# Substitutions in a nanobody against a phage protein

The target is a phage protein: MLFMEQIKLSVCGADIVFEPNQTAYNKLINEMAMDNKVAPANNYLMRIVTPETKEALVDVLKRPGAALQLVSKVNDIYAPELEIEVKN

The starting nanobody, numbered sequentially along its chain: QVQLQESGGGLVQAGGSLRLSCTTSGRTFGLFLNSWFRQAPGEEREFVGAILKINGRTYYADSVKGRFTISRDNAKNTFYLQMNSLKTEDTAVYYCAADKYVSTEDKESAFAYWGQGTQVTVSS

Backbone model:
């Protein structure tokens, strides 16, 4: 059993906690497109936020640009860029 | 405070190839779309192509589709424009751009950050 990663962020003075998972992450990746970014971002965050901090998330999401900024920060932690080299 | 810097422009013969680089520095979280635009003298800046950071999807203007390729170097905060089969009409100043916030459009007005530009000249 792998550790379930909790990501705690302080956002505009409120604590918001996320528990990302592969199913939610894959859905975000598959839905995101150049002309469809905000709705997939919102849906992803709502799927992974802890129930205890969901109301704080909803309030923060009323701010323009909040969803994409939060997704970017969550994914920098949950799905960081891998260091990949080709071996000879 | 995001800064973008293009490099790799120059003079190339028609039919040739050139690779442009765009290096991003500063605070980069919240950036989702990296794009290339170009502007020929006396013309409006036009979209060339884009790459989504999150899934690597690429988008191209019809005029360059099949000839140009956008990619990212995950480790270097750098994305590229590989230009093949160049034509004299590809001559322009090329700009890289990045969005800042929510964007529902691929038009230049949706991008908050721009590079200084690099000249590409295609001679016959």
């Amino acid at each position: 059993m792998l550790f379930m990663e909790q990501i705690k962020l302080s956002v505009c003075g409120a604590d918001i906690v996320f528990e990302p998972n592969q199913t939610a992450y894959n859905k975000l990746i598959n839905e995101m497109a150049m002309d469809n970014k905000v709705a997939p971002a919102n849906n992803y965050l709502m799927r992974i936020v802890t129930p205890e901090t969901k109301e704080a998330l909803v309030d923060v999401l009323k701010r323009p640009g909040a969803a994409l900024q939060l997704v970017s920060k969550v994914n920098d932690i949950y799905a960081p860029e891998l260091e990949i080299e080709v071996k000879n | 405070q995001v800064q973008l810097q293009e490099s790799g422009g120059g003079l190339v013969q028609a039919g040739g190839s050139l690779r442009l680089s765009c290096t991003t520095s500063g605070r980069t979280f919240g950036l989702f779309l990296n794009s290339w635009f170009r502007q020929a003298p006396g013309e409006e800046r036009e979209f060339v192509g884009a790459i989504l950071k999150i899934n690597g999807r690429t988008y191209y203007a019809d005029s360059v589709k099949g000839r140009f390729t956008i990619s990212r170097d995950n480790a270097k905060n750098t994305f590229y424009l590989q230009m093949n089969s160049l034509k004299t009409e590809d001559t322009a100043v090329y700009y890289c751009a990045a969005d800042k916030y929510v964007s529902t459009e691929d038009k230049e007005s949706a991008f908050a950050y721009w590079g200084q530009g690099t000249q590409v000249t295609v001679s016959s």

All structures and binding effects described here are computed, not measured.

## Ile54His/Tyr59Gly

Both substitutions lie in the nanobody's CDR2. Ile54 rests against target Leu28, Ile29 and Met32, while Tyr59 leans on target Met34 and hydrogen-bonds to its backbone. The pair is predicted to be strongly deleterious, so the starting sequence remains the working design.

The mutant cannot be placed reliably on the target. A polar histidine may suit the hydrophobic patch poorly, and glycine removes an entire aromatic side chain, but their effects cannot be separated.

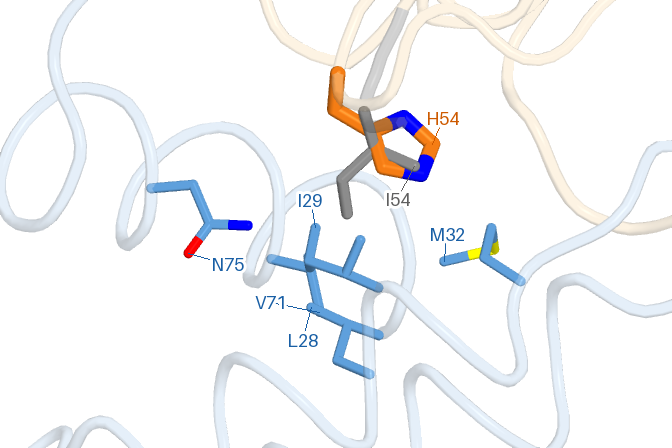
Ile54His overlaid on the earlier pose near target Leu28, Ile29 and Met32, with the old side chain gray, the new one orange and target residues blue. Here and below, any dashes link polar atoms that lie close in one sampled model; a bond that most other predictions lack is treated as absent in the text.

## Asp106Arg

Asp106, in CDR3, has no lasting contact with the target. Reversing its charge is predicted to be neutral, and the change is not kept.

Arg106 reaches target Met34, and nanobody Asp99 gains a salt bridge to target Lys37. However, nanobody Phe29 and Asn74 lose touch with target Gln69 and Glu81, respectively, so gains and losses may cancel.

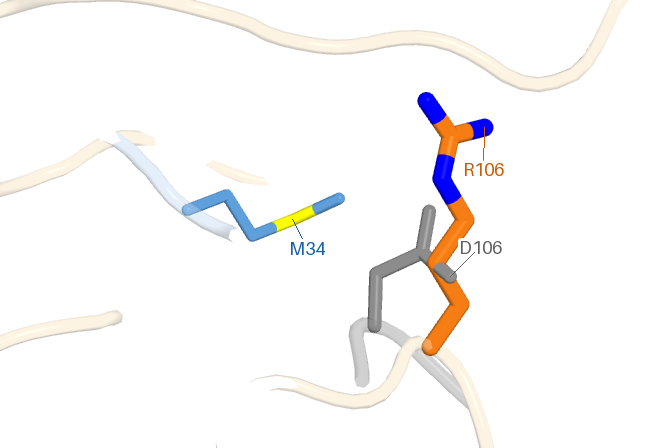
Asp106Arg beside target Met34.

## Phe32Tyr

The ring of Phe32, in CDR1, sits among target Met32, Leu68, Val71 and Ser72. With tyrosine here, predicted affinity increases, and this mutant becomes the working design.

Tyr32 lies against target Met32, Lys37 and Leu68 and hydrogen-bonds to the backbone of Leu68 and Ser72. The likely advantage is that the ring still covers hydrophobic surface while the added hydroxyl finds polar partners along a helix.

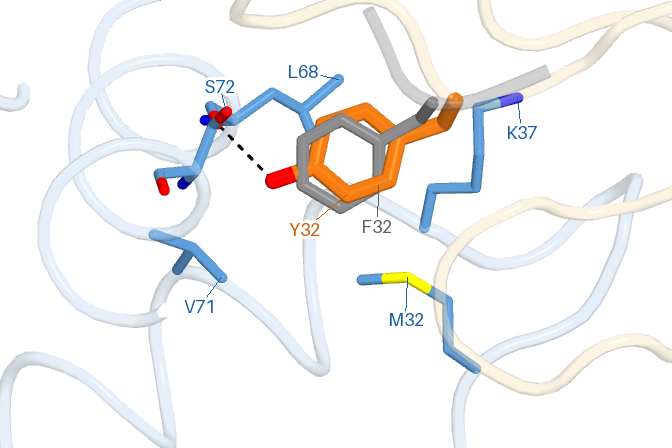
Phe32Tyr among target Met32, Lys37, Leu68, Val71 and Ser72.

## Val102Ser

In CDR3, Val102 only grazes target Pro64 and Gly65. Computed binding goes up with serine, which is carried forward.

Ser102 merely brushes target Gly65, and nanobody Phe29 loses a contact with target Lys73, so the contacts do not explain the gain. A small polar residue may simply suit a position where valine buries little surface against the target.

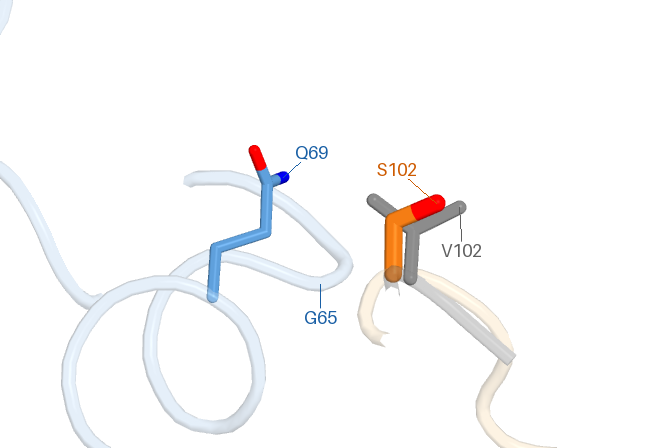
Val102Ser near target Gly65 and Gln69, with the previous nanobody overlaid on the new pose.

## Glu105Gly/Asp106Arg

Neither of these acidic CDR3 residues touches the target consistently. Replacing both is predicted to stabilize the complex, and both substitutions enter the working design.

Gly105 lightly touches target Met34 and Asp35, and Arg106 settles against Met34, although nanobody Arg57 loses its hydrogen bond to the backbone of target Asn30. Less negative charge near target Asp35, or a more flexible loop, could help. Asp106Arg alone is predicted to be neutral in the starting sequence, which hints at a role for glycine, but the background has since changed.

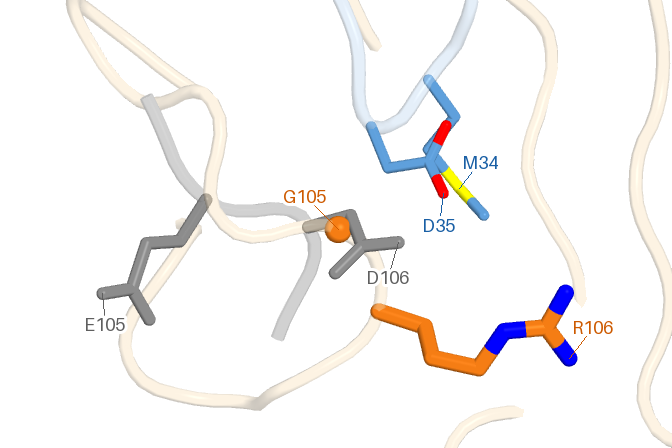
Glu105Gly/Asp106Arg near target Met34 and Asp35, with the previous nanobody overlaid on the new pose.

## Phe111Tyr

Phe111 lies late in CDR3 and makes no sustained contact with the target. Tyrosine is predicted to be beneficial and is retained.

Tyr111 also stays clear of the target, but nanobody Arg57 regains its bond to the backbone of target Asn30. Direct contacts cannot account for the benefit, which may come through the conformation of the loop.

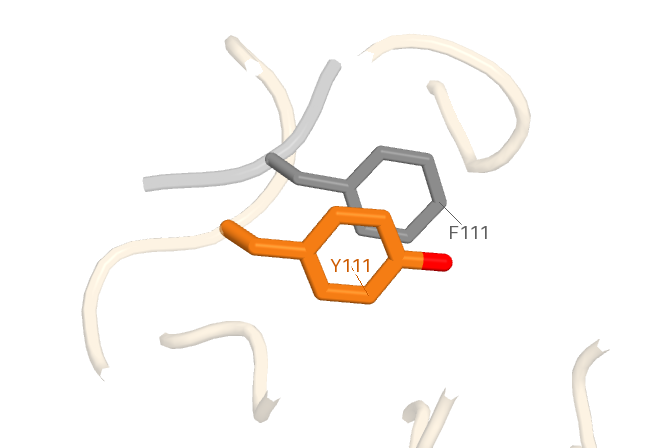
Phe111Tyr, with no target residue close enough to draw.

## Leu52Tyr

Leu52, in CDR2, nestles against target Met32 and Ala33. Computed binding goes down sharply with tyrosine, so leucine stays.

No dependable bound arrangement emerges for this mutant. A plausible reading is that a long, rigid ring cannot fit where leucine meets the target loop.

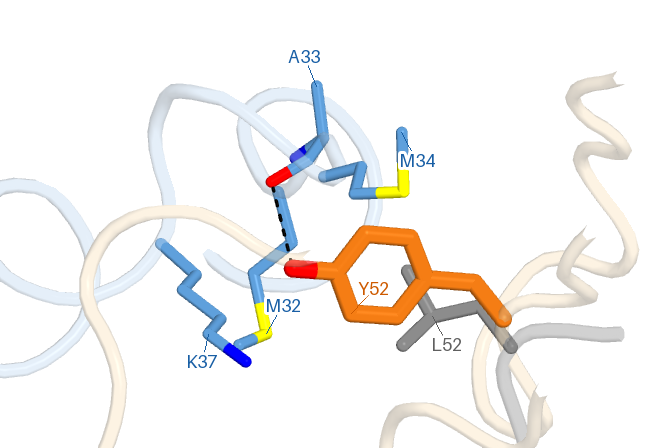
Leu52Tyr with target Met32, Ala33, Met34 and Lys37.

## Arg57Leu

From CDR2, Arg57 hydrogen-bonds to the backbone of target Asn30 and Met32. Leucine leaves predicted affinity essentially unchanged, and the working design keeps arginine.

Leu57 gives up those bonds and only skims target Met32, while nanobody Tyr101 gains contact with target Gly65. The arginine's bonds may be worth little overall, as often happens when water competes for the same partners.

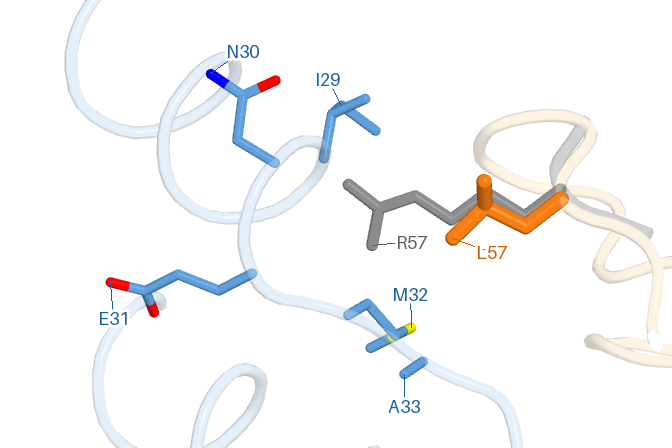
Arg57Leu alongside target residues Ile29 through Ala33.

## Asp99Trp

Asp99, in CDR3, makes only glancing contact with target Lys37. Tryptophan is predicted to destabilize the complex greatly and is discarded.

Trp99 presses against target Lys37 and Leu68, but nanobody Tyr32 loses its contacts with target Met32 and Lys37. The bulky indole probably intrudes on Tyr32. A new contact has to be weighed against whatever it displaces.

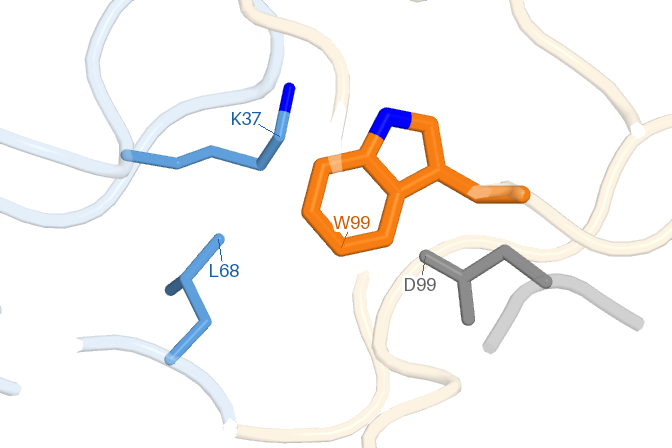
Asp99Trp beside target Lys37 and Leu68.

## Ile54Trp/Tyr59Trp

In CDR2, Ile54 meets target Leu28, Ile29 and Met32, and Tyr59 touches target Met34 and bonds to its backbone. With tryptophan at both positions, predicted affinity decreases steeply, and neither is kept.

Trp54 reaches target Val71 and Asn75 but leaves Leu28. Trp59 covers target Ala33 and Met34 without the backbone bond, and nanobody Arg57 loses its bond to target Asn30. The larger rings seem to trade precise fit for breadth, though either could be responsible.

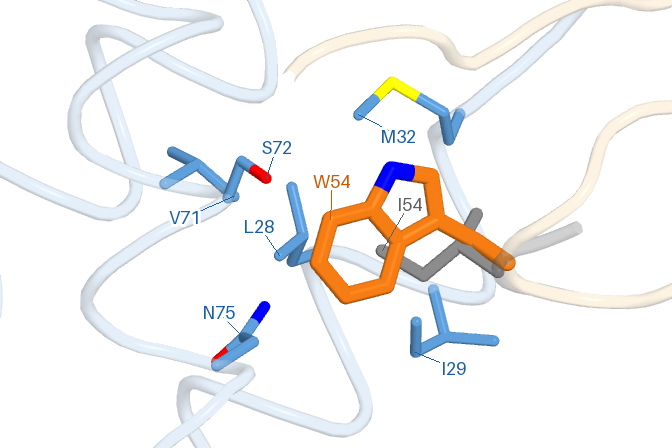
Ile54Trp among target Leu28, Ile29, Met32, Val71 and Asn75.

## Thr104Ser

Thr104, in CDR3, lies just within reach of target Met34, Asp35 and Lys37. Trimming it to serine is predicted to be neutral, so threonine remains.

Ser104 hydrogen-bonds to target Lys37 through its own backbone. Threonine has the same backbone groups, and its extra methyl appears to matter little.

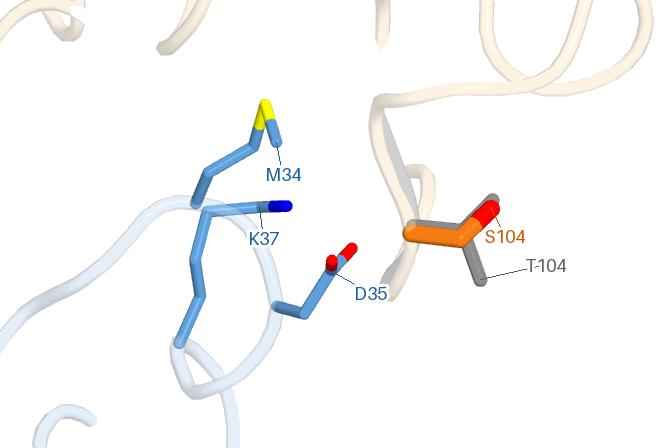
Thr104Ser near target Met34, Asp35 and Lys37.

## Tyr101Ser

Tyr101 extends from CDR3 onto Leu68 and Gln69 in a target helix. Computed binding goes down with serine, and the working design is unchanged.

Ser101 keeps contact with target Leu68 but not Gln69. Elsewhere, nanobody Phe29 meets target Lys73 and nanobody Thr104 bonds to target Asp35, apparently without making up for the lost aromatic surface.

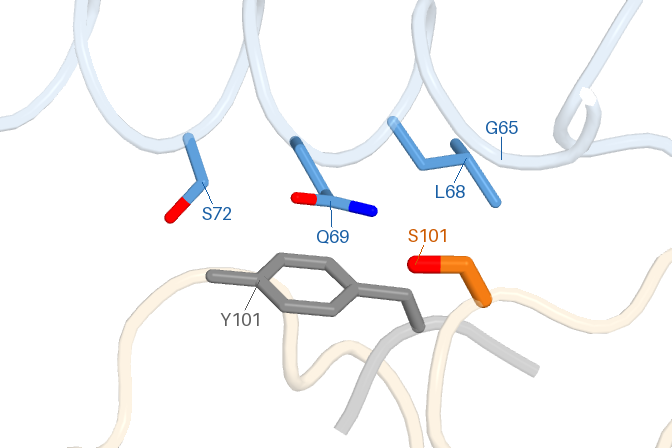
Tyr101Ser with target Gly65, Leu68, Gln69 and Ser72.

## Leu52Trp

This mutant returns to CDR2 Leu52, which touches target Met32 and Ala33. Tryptophan is predicted to be highly deleterious and is not adopted.

As with tyrosine, the bound position becomes uncertain. Similar results from two large aromatics strengthen the inference that space here is tight.

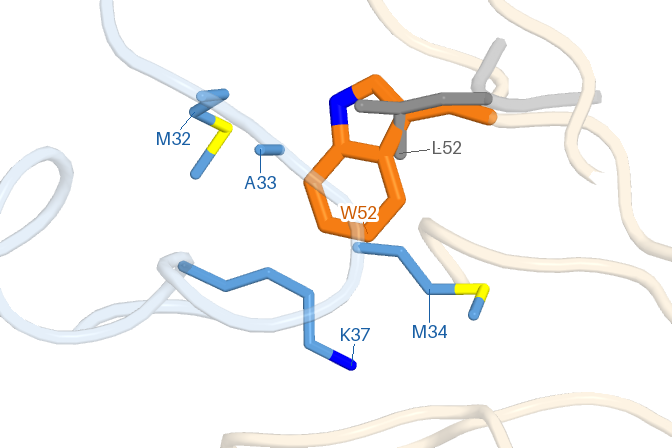
Leu52Trp with target Met32, Ala33, Met34 and Lys37.

## Asn55Leu

Asn55, in CDR2, touches target Ile29 and hydrogen-bonds to the backbone of Ile29 and Met32. Predicted affinity decreases with leucine, so asparagine stays.

Leu55 still touches target Ile29, but the bonds disappear, and nanobody Ile54 parts from target Leu28. Leucine roughly resembles asparagine in shape, so the missing amide is the likely cause.

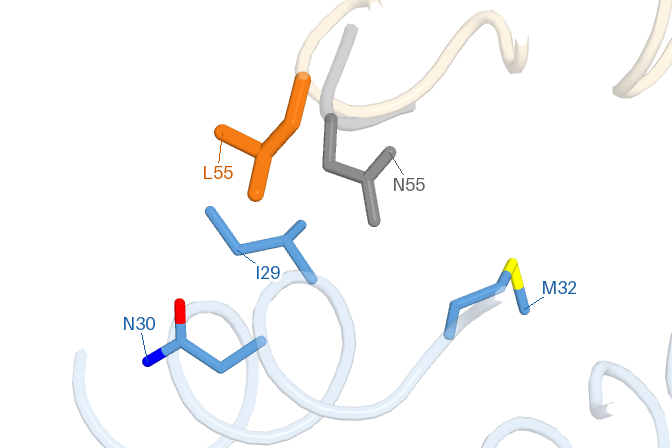
Asn55Leu beside target Ile29, Asn30 and Met32.

## Thr28Ile/Tyr59Trp

Thr28, in CDR1, has no regular partner on the target, whereas Tyr59, in CDR2, rests on target Met34 and bonds to its backbone. Together the substitutions are predicted to destabilize the complex severely, and both are dropped.

Nanobody Ile28 finds no partner either. Trp59 again contacts target Ala33 and Met34 without the backbone bond, and nanobody Arg57 again loses target Asn30. A new salt bridge between nanobody Arg27 and target Asp76 evidently does not compensate. Suspicion falls on Trp59, now shared by two unfavorable mutants, although it is never tested alone.

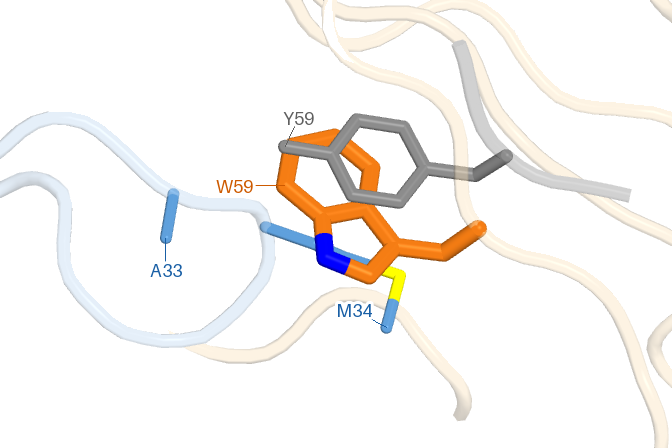
Tyr59Trp beside target Ala33 and Met34.

## Phe29Ser/Leu31Val

These CDR1 residues have only marginal contacts, Phe29 with target Asp76 and Leu31 with target Ser72. The double substitution is predicted to be beneficial and joins the working design.

Ser29 brushes target Ser72 and Asp76, Val31 makes no lasting contact, and framework Asn74 gains a hydrogen bond to the backbone of target Leu82. Smaller side chains may let the neighboring framework settle against the target, but neither substitution can be credited alone.

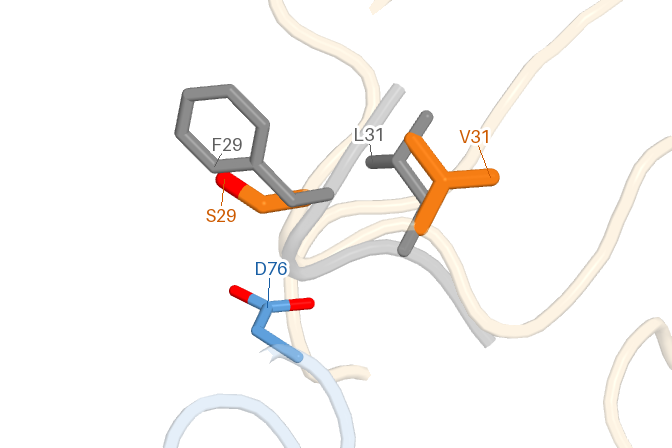
Phe29Ser/Leu31Val near target Asp76.

## The resulting design

The best design overall carries Phe29Ser/Leu31Val/Phe32Tyr/Val102Ser/Glu105Gly/Asp106Arg/Phe111Tyr. Its predicted binding is far better than that of the starting nanobody, and its interface is modelled with confidence.

Its sequence: QVQLQESGGGLVQAGGSLRLSCTTSGRTSGVYLNSWFRQAPGEEREFVGAILKINGRTYYADSVKGRFTISRDNAKNTFYLQMNSLKTEDTAVYYCAADKYSSTGRKESAYAYWGQGTQVTVSS

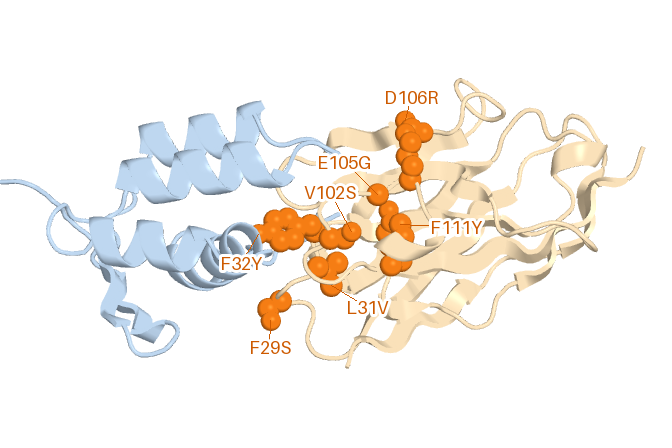
The whole final complex, with the target pale blue, the nanobody pale orange and side chains that differ from the start as orange spheres.

## What this target wants from a binder

The predictions favor a binder that covers the hydrophobic side chains from target Leu28 to Met34 while hydrogen-bonding to the backbone there. In CDR2, that means aliphatic Leu52 and Ile54, the amide of Asn55 and the phenol of Tyr59, although the evidence at positions 54 and 59 comes only from paired substitutions. Position 57 tolerates arginine or leucine. Nanobody Leu33, Phe47 and Arg106 join Tyr59 around target Met34.

Along the target helix bearing Leu68, the predictions favor tyrosine at nanobody position 32 for its ring and hydroxyl, and at 101 probably for its broad surface. Small residues suit nearby parts of CDR3: in the final model, the backbones of Ser102 and Thr104 bond to target Lys37, and that of Gly105 to target Asp35. The framework contributes too, with Arg72 forming a salt bridge to target Glu81 and Asn74 bonding to target Leu82.

The predictions argue against large aromatics at nanobody position 52, tryptophan at 99 and probably at 59, and removing the amide at 55 or the ring at 101. They favor preserving the fit of CDR2 and using smaller side chains where hydrophobic residues only graze the target.